# Reshaping a nanobody against a CYTH domain protein

The target was a CYTH domain-containing protein from an unclassified Nitrospirota bacterium.

Target sequence: MEIHQVEGFDPQRRSFNRNAEIHRSDQGLSGRFHYEGLRVETGTHFEVHLVMADLIERLQRLGFAQLRSRVNFKGSRYLAERHPWVDYQDPVAR

Starting nanobody, numbered sequentially along the chain: QVQLAETGGGLVQPGGARTLSCAASESISIFNSMGWYRQAPGKPRELVAEIKVFGSTRYGDSLKGRFTISRDNAANTVNLQMNNLAPEDTALYYCNAKLIRDYKKSDYWGQGTQVTVSS

Computed backbone of the complex, before any changes:
Amino acid sequence: MEIHQVEGFDPQRRSFNRNAEIHRSDQGLSGRFHYEGLRVETGTHFEVHLVMADLIERLQRLGFAQLRSRVNFKGSRYLAERHPWVDYQDPVAR
Amino acid sequence: QVQLAETGGGLVQPGGARTLSCAASESISIFNSMGWYRQAPGKPRELVAEIKVFGSTRYGDSLKGRFTISRDNAANTVNLQMNNLAPEDTALYYCNAKLIRDYKKSDYWGQGTQVTVSS
């Protein structure tokens, strides 16, 4: 199971930092994100970066903004070094 | 290693229409987004249209209603339909693809295709 740290601003323009979980099944990979009672689940994809794209687009539709992510944790091993943040561009005109 | 190739440029009369196509050497389904940018002489490059992997689109501010971006999975292309072209649309049009994989963001660009709207 991979953990991706997600940061940005929520729909009420408060800053946030929460983890997304990447889960593996027989059908592929999916993401789960929980934030103050909100539960977001992605579709099933064959690559982690597509799971993250799915999650980010769902959060953007819900009004989250200035999103960035990074891999925080892979499986049972801790990461020996930090990965860089990847920024996602906000939707235009909405 | 990703290669993008634009086609469909050329000379067009004002009020005319034109479709640009961008073919990719990888499946277009792997990119987080693909899109079109343009640059006229002496001007900065600007966004024309972008389509994200799961279908959402956005357009440059001055282009509402005249341009439409779409994905053709069968042809493995991203296409830009341009209608009601004006001299102000004369520019070099570039295909772009963005990939966020393995904790890095990559941008890939084509060499561009010229669209010239003559009076």

All structures and binding effects described here came from computation, and none was measured.

## Contacts across the three CDR loops

With p.Lys52Tyr and p.Arg58Asn in place, the first round's binder was predicted to outperform the starting design. In CDR2, Lys52 had rested against target Glu57 and hydrogen-bonded to Gln60, whereas tyrosine only grazed Glu57 and Gln89. Asn58 kept arginine's contact with target Val92 but not its hydrogen bond to Gln89, and binder Arg101 slipped off target His49. Meanwhile, binder Phe54, Gly55 and Ser56 gained backbone hydrogen bonds to Glu57, which may have outweighed those losses. The pair became the working design.

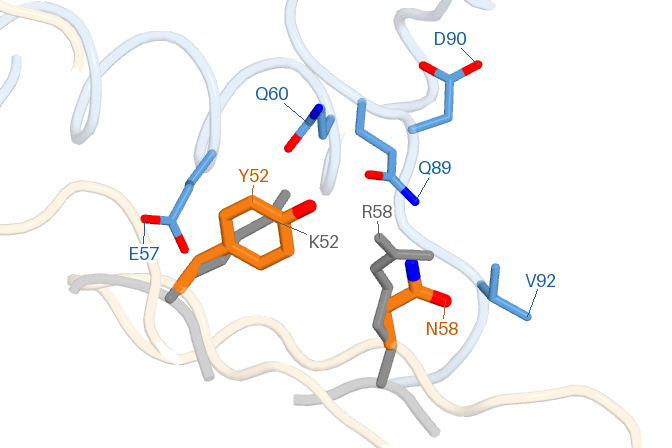
p.Lys52Tyr and p.Arg58Asn near target Glu57, Gln60, Gln89 and Val92, with old side chains gray, new ones orange and target residues blue. In every panel, a dashed line is a polar contact in that particular model; some don't hold up in repeat predictions, and the text doesn't count them.

Next came p.Ser29Arg and p.Asn32Gln in CDR1, which sharply lowered predicted affinity relative to the working design. Ser29 had only brushed target Leu50, and Asn32 His49 and Ala53. The longer side chains may have crowded that helix, but the model could not place the variant reliably.

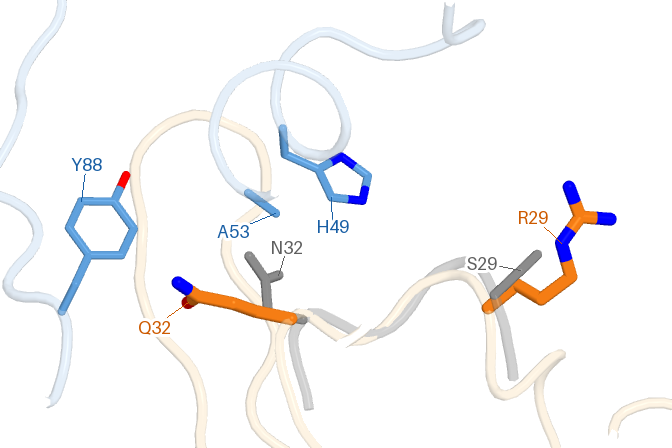
p.Ser29Arg and p.Asn32Gln with target His49, Ala53 and Tyr88.

The p.Leu99Met and p.Arg101Ile variant probably bound less strongly, according to the model. In CDR3, methionine loosened leucine's contact with target His49. Ile101 leaned on that histidine but, being uncharged, gave up arginine's salt bridge to target Glu47. Either loss could have mattered, and both replacements were dropped.

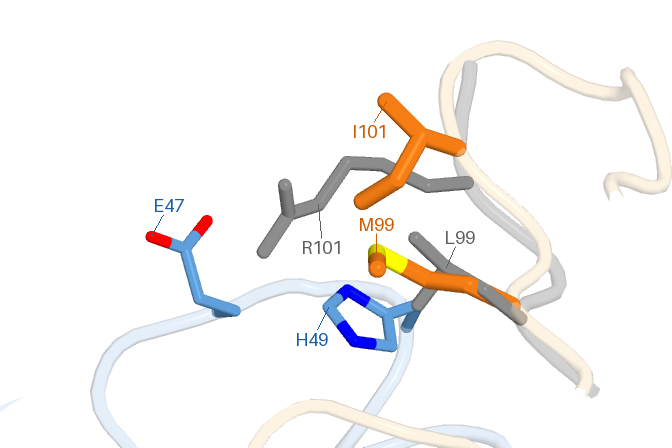
p.Leu99Met and p.Arg101Ile beside target Glu47 and His49.

## CDR3 and its partners on the target

Computationally, the binder carrying p.Gly55Ser and p.Ile100Leu bound far less favorably than the working design. Gly55 had made a backbone hydrogen bond to target Glu57, while Ile100 nestled against the target's strand residues Val86 and Tyr88. No dependable complex emerged. Glycine permits unusual backbone angles and leucine branches differently from isoleucine, so either change could have spoiled the fit.

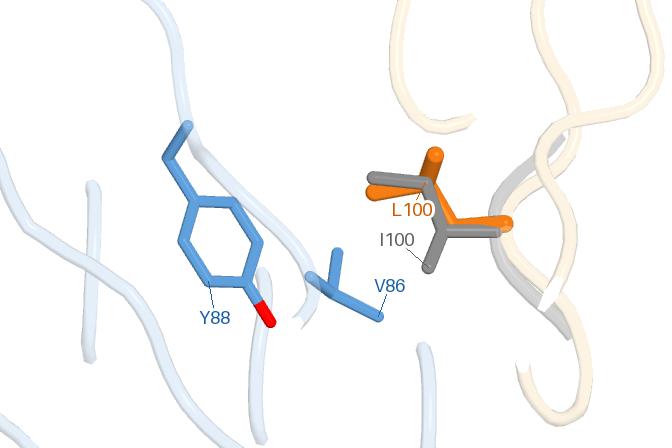
p.Ile100Leu, overlaid on the earlier pose, with target Val86 and Tyr88.

The verdict on p.Val53Asn with p.Tyr103Ile was a much worse predicted binder. Val53 had lain against target Leu50, and Tyr103 against Val71 and His83. The variant's placement was uncertain, perhaps because a polar amide suited leucine poorly or because isoleucine lacked the ring's reach.

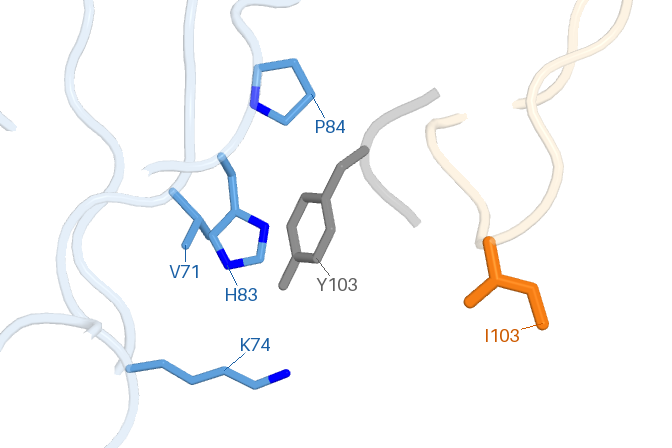
p.Tyr103Ile, overlaid on the earlier pose, near target Val71 and His83.

By the model's reckoning, the p.Ser56Gln and p.Ile100Met variant was a far weaker binder than the working design, with no trustworthy binding position. Ser56 had held target Glu57 through backbone and side-chain hydrogen bonds, a geometry that longer glutamine might not reproduce. Flexible methionine may also have fitted target Val86 and Tyr88 less snugly than isoleucine.

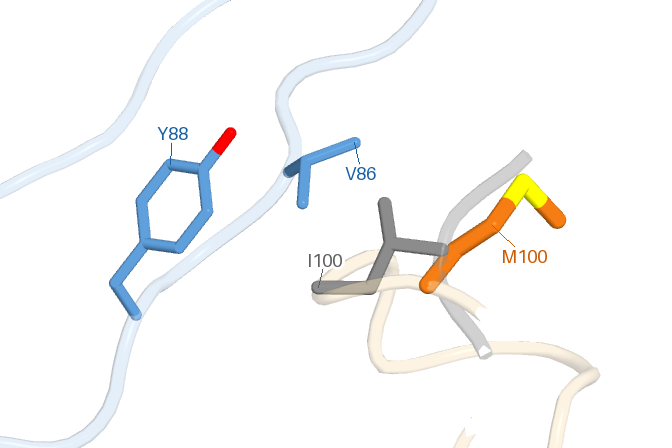
p.Ile100Met, overlaid on the earlier pose, with target Val86 and Tyr88.

With p.Ser29Ile and p.Leu99Asp in place, the binder fell far short of the working design in the predictions and could not be positioned reliably. Ser29 had hardly met target Leu50. Leu99 had covered target His49, so aspartate there may have brought a negative charge uncomfortably close to Glu47.

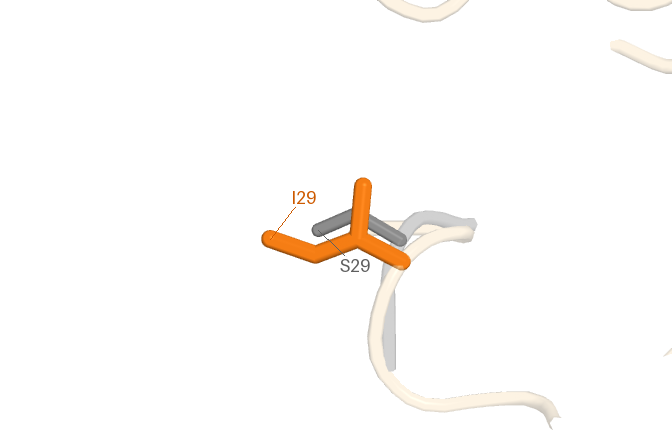
p.Ser29Ile, overlaid on the earlier pose, with no target residue close enough to draw.

## CDR2 and CDR3 around the target's helix and loops

The pairing of p.Tyr52Gln and p.Tyr59His lowered predicted affinity steeply and left the binding position unresolved. Both CDR2 tyrosines had touched the target only lightly, Tyr52 at Glu57 and Gln89, and Tyr59 at Val92 and Ala93. Such faint contacts did not explain so large a drop.

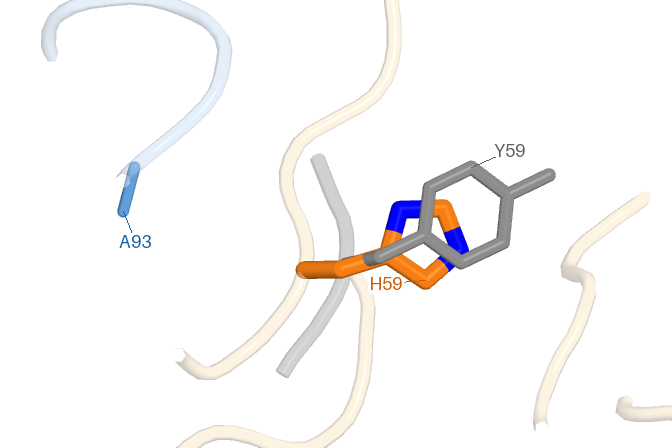
p.Tyr59His beside target Ala93.

The p.Leu99Pro and p.Tyr103Gln variant probably bound far less strongly, and the model found no convincing complex. Leu99 had met target His49, and Tyr103 had met Val71 and His83. Proline may have distorted CDR3, while glutamine offered no aromatic face.

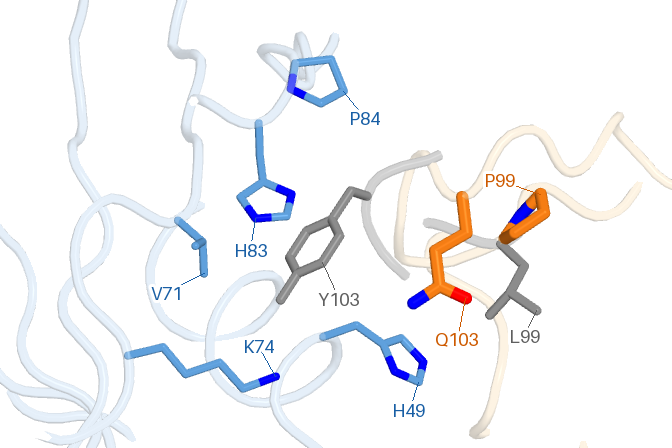
p.Leu99Pro and p.Tyr103Gln, overlaid on the earlier pose, near target His49, Val71 and His83.

In the calculations, the binder carrying p.Gly55Pro and p.Leu99Arg compared very poorly with the working design, and its placement was unreliable. Proline has no backbone NH, which could have cost Gly55's bond to target Glu57. Arginine put a long, charged chain where leucine had rested on target His49.

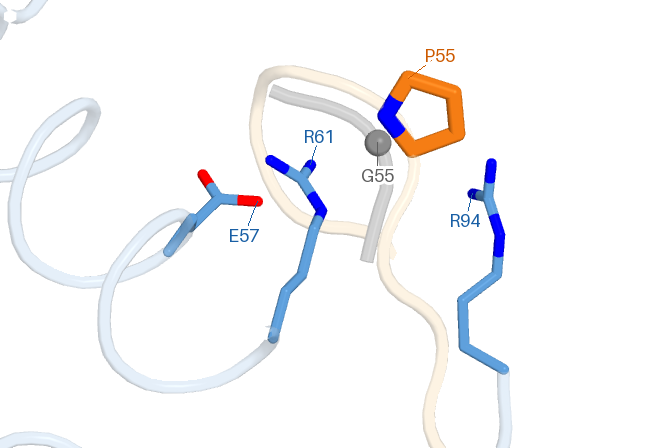
p.Gly55Pro, overlaid on the earlier pose, near target Glu57, Arg61 and Arg94.

For p.Tyr52Ala with p.Tyr103Arg, the forecast was a much poorer binder with no settled position. Alanine removed a ring that had skimmed target Glu57 and Gln89. Arginine replaced the ring beside target Val71 and His83, where nearby Lys74 and Arg82 might have repelled it.

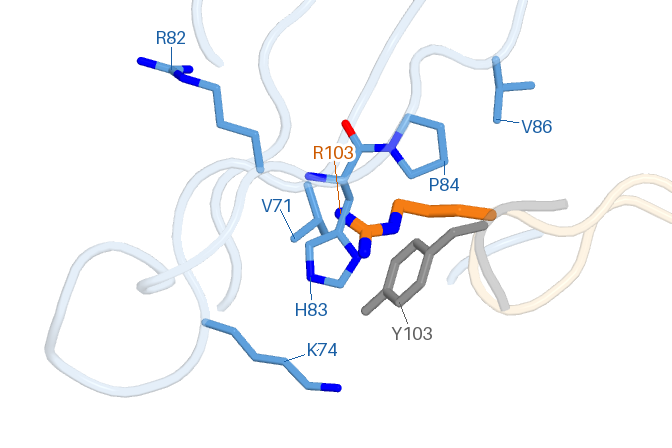
p.Tyr103Arg, overlaid on the earlier pose, among target Val71, Lys74, Arg82 and His83.

The model judged the p.Phe54Leu and p.Tyr103Glu variant far weaker than the working design and could not seat it with confidence. Phe54 had spread across target His45, Leu50, Ala53, Asp54 and Glu57, a surface leucine might cover only partly. At binder position 103, a negative charge offered no evident rescue, suggesting that the ring mattered more than charge.

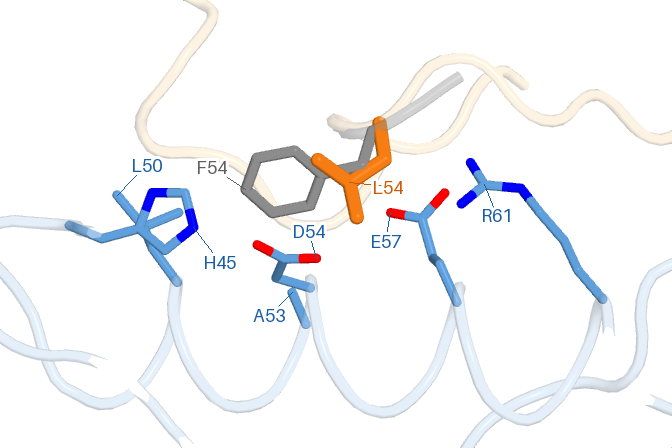
p.Phe54Leu, overlaid on the earlier pose, with target His45, Leu50, Ala53, Asp54 and Glu57.

With p.Phe54Ser and p.Tyr59Val in place, the binder was predicted to underperform the working design badly. Ser54 hydrogen-bonded to target Glu57 but lost the ring's broad packing, and Val59 had no lasting target contact. The binder shifted, bringing its Asn32 and Val53 against target Ala53 and its Leu47 against Val92, while Gly55 and Ser56 lost their backbone bonds to Glu57. The ring may have been holding CDR2 in register.

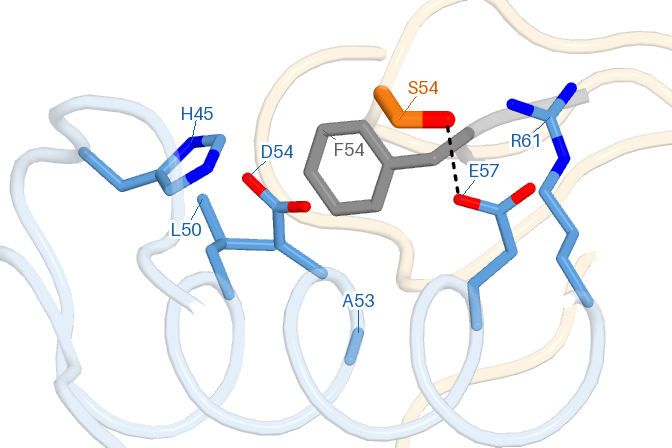
p.Phe54Ser facing target His45, Leu50, Ala53, Asp54 and Glu57.

Then came p.Ile30Ser and p.Tyr103Val, which lowered computed affinity. Ser30 preserved isoleucine's backbone hydrogen bond to target His49. Val103 touched target Pro84 in place of Val71 and His83, making the missing ring a plausible cause. The first round's pair remained the working design.

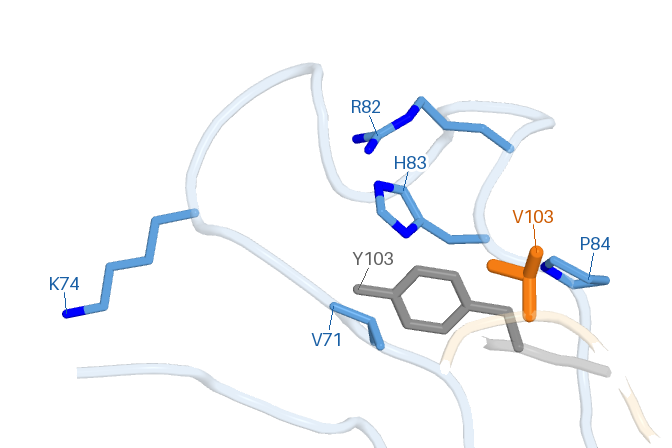
p.Tyr103Val near target Val71, His83 and Pro84.

## The target's C-terminal tail and helix

The p.Phe31Leu and p.Asn58Arg variant probably bound much more strongly, the model indicated. Neither residue at CDR1 position 31 made lasting target contact. Where Asn58 had reached only target Val92, the restored arginine hydrogen-bonded to Gln89 and lay along Gln89, Asp90, Pro91 and Val92. Binder Thr57 gained a backbone-to-backbone bond with Val92, framework Phe67 a backbone bond to Arg94, and Ser56 closer packing with target Glu57. Arginine's reach plausibly steadied the tail, though an indirect contribution from Leu31 could not be excluded. Both replacements joined the working design.

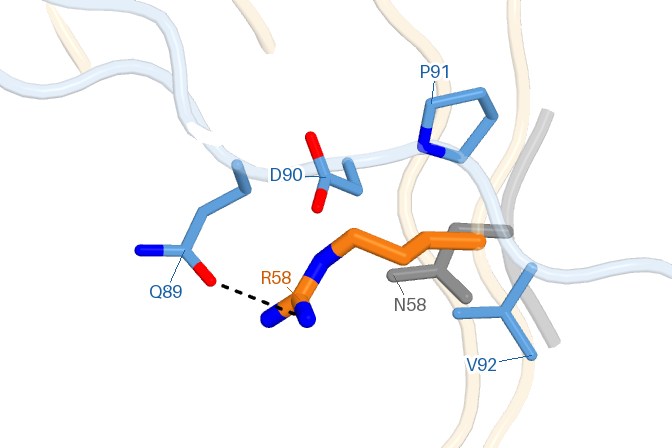
p.Asn58Arg along target Gln89, Asp90, Pro91 and Val92.

Computationally, the binder carrying p.Phe54Tyr and p.Arg101Ser bound far less favorably than this new working design. Tyr54 added a hydrogen bond to target His45 but lost contact with Leu50 and the backbone bond to Arg61. Ser101 abandoned the salt bridge to target Glu47. Binder Tyr103 picked up target His4, while Tyr59 lost a backbone bond it had been making with Val92. The new contacts apparently did not compensate.

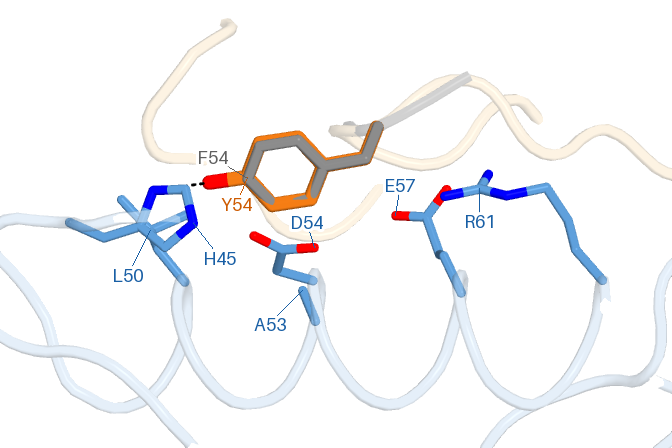
p.Phe54Tyr with target His45, Leu50, Glu57 and Arg61.

The reading for p.Arg58Phe with p.Ser106His was a much weaker predicted binder. Phe58 touched target Asp90 and Pro91 but lost Val92 and the hydrogen bond to Gln89, which its ring could not supply. Binder Tyr59 also lost its backbone bond to Val92, although Tyr103 gained a hydrogen bond to target Lys74. Binder position 106 stayed clear of the target, making Phe58 the likelier cause.

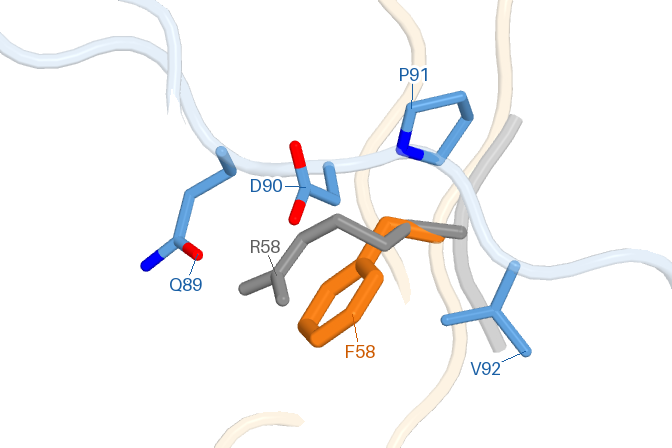
p.Arg58Phe beside target Gln89, Asp90, Pro91 and Val92.

By the model's estimate, the p.Thr57Glu and p.Arg58Tyr variant was far weaker than the working design. Binder Glu57 only grazed target Pro91 and Val92, without threonine's backbone pairing. Tyr58 lay against Gln89, Pro91 and Val92 but made no hydrogen bond. Binder Tyr59 and Gly65 lost backbone bonds to Val92 and Arg94, respectively, and Val53 left target Leu50. The grip on the tail seemed to have loosened.

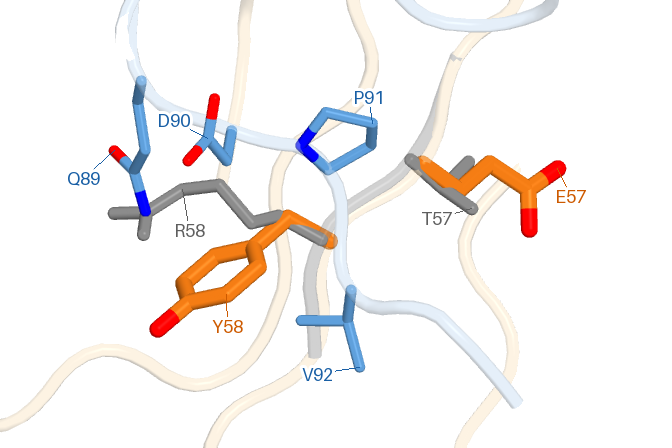
p.Thr57Glu and p.Arg58Tyr along target Gln89, Asp90, Pro91 and Val92.

With p.Ile30Tyr and p.Leu99His in place, the binder trailed the working design by a wide predicted margin and had no reliable placement. Both original residues had met target His49, Ile30 through its backbone and Leu99 through packing. Adding two rings may have crowded that site.

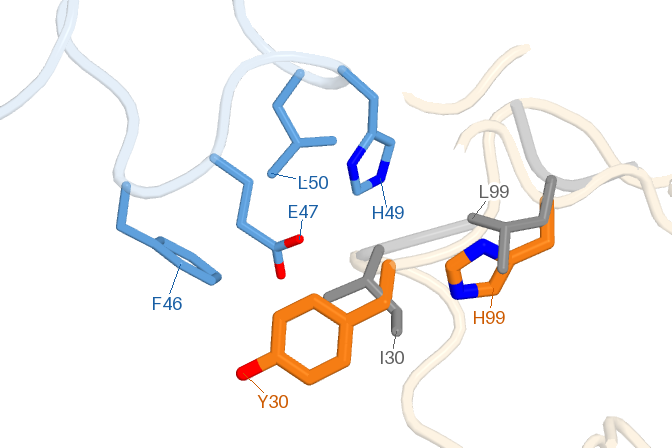
p.Ile30Tyr and p.Leu99His, overlaid on the earlier pose, near target Glu47, His49 and Leu50.

## What this target wants

The best design came from the fifteenth round and was predicted to bind far better than the start, with a confidently modelled interface. Because Arg58 had returned, it differed from the start only by p.Phe31Leu and p.Lys52Tyr.

Final sequence: QVQLAETGGGLVQPGGARTLSCAASESISILNSMGWYRQAPGKPRELVAEIYVFGSTRYGDSLKGRFTISRDNAANTVNLQMNNLAPEDTALYYCNAKLIRDYKKSDYWGQGTQVTVSS

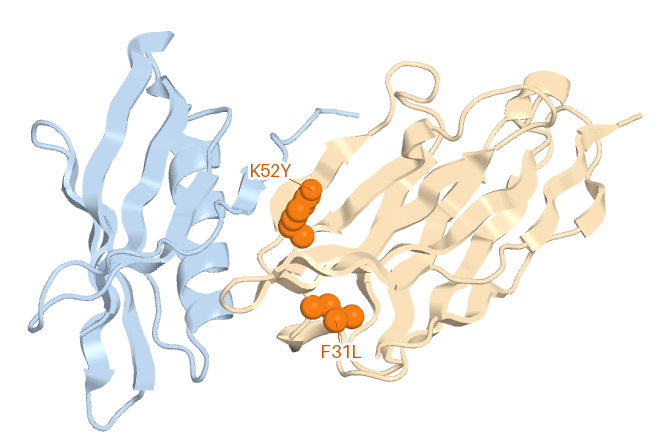
The final complex, with the target pale blue, the binder pale orange and side chains that differ from the start as orange spheres.

The predictions favored a CDR2 that held both the target's helix and its tail. At the helix, that meant hydrophobic Val53 against Leu50, a broad nonpolar ring at Phe54, and small Gly55 and Ser56 bonding to target Glu57. At the tail, they favored a long hydrogen-bond donor, Arg58, along Gln89 to Val92. Binder Thr57 and Tyr59 paired their backbones with Val92, and framework Gly65, Phe67 and Thr68 bonded to Arg94.

In CDR3, they favored aliphatic Leu99 on target His49, branched Ile100 on Val86 and Tyr88, positive Arg101 opposite Glu47, and aromatic Tyr103 against Val71 and His83. In CDR1, Ile30 met His49 through its backbone.

Replacements always came in pairs, so these preferences remain inferences. The predictions argued against altering the rings at binder positions 54 and 103, removing the charge at 101, putting an aromatic at 58, enlarging 55 or 56, and placing charge or proline at 99.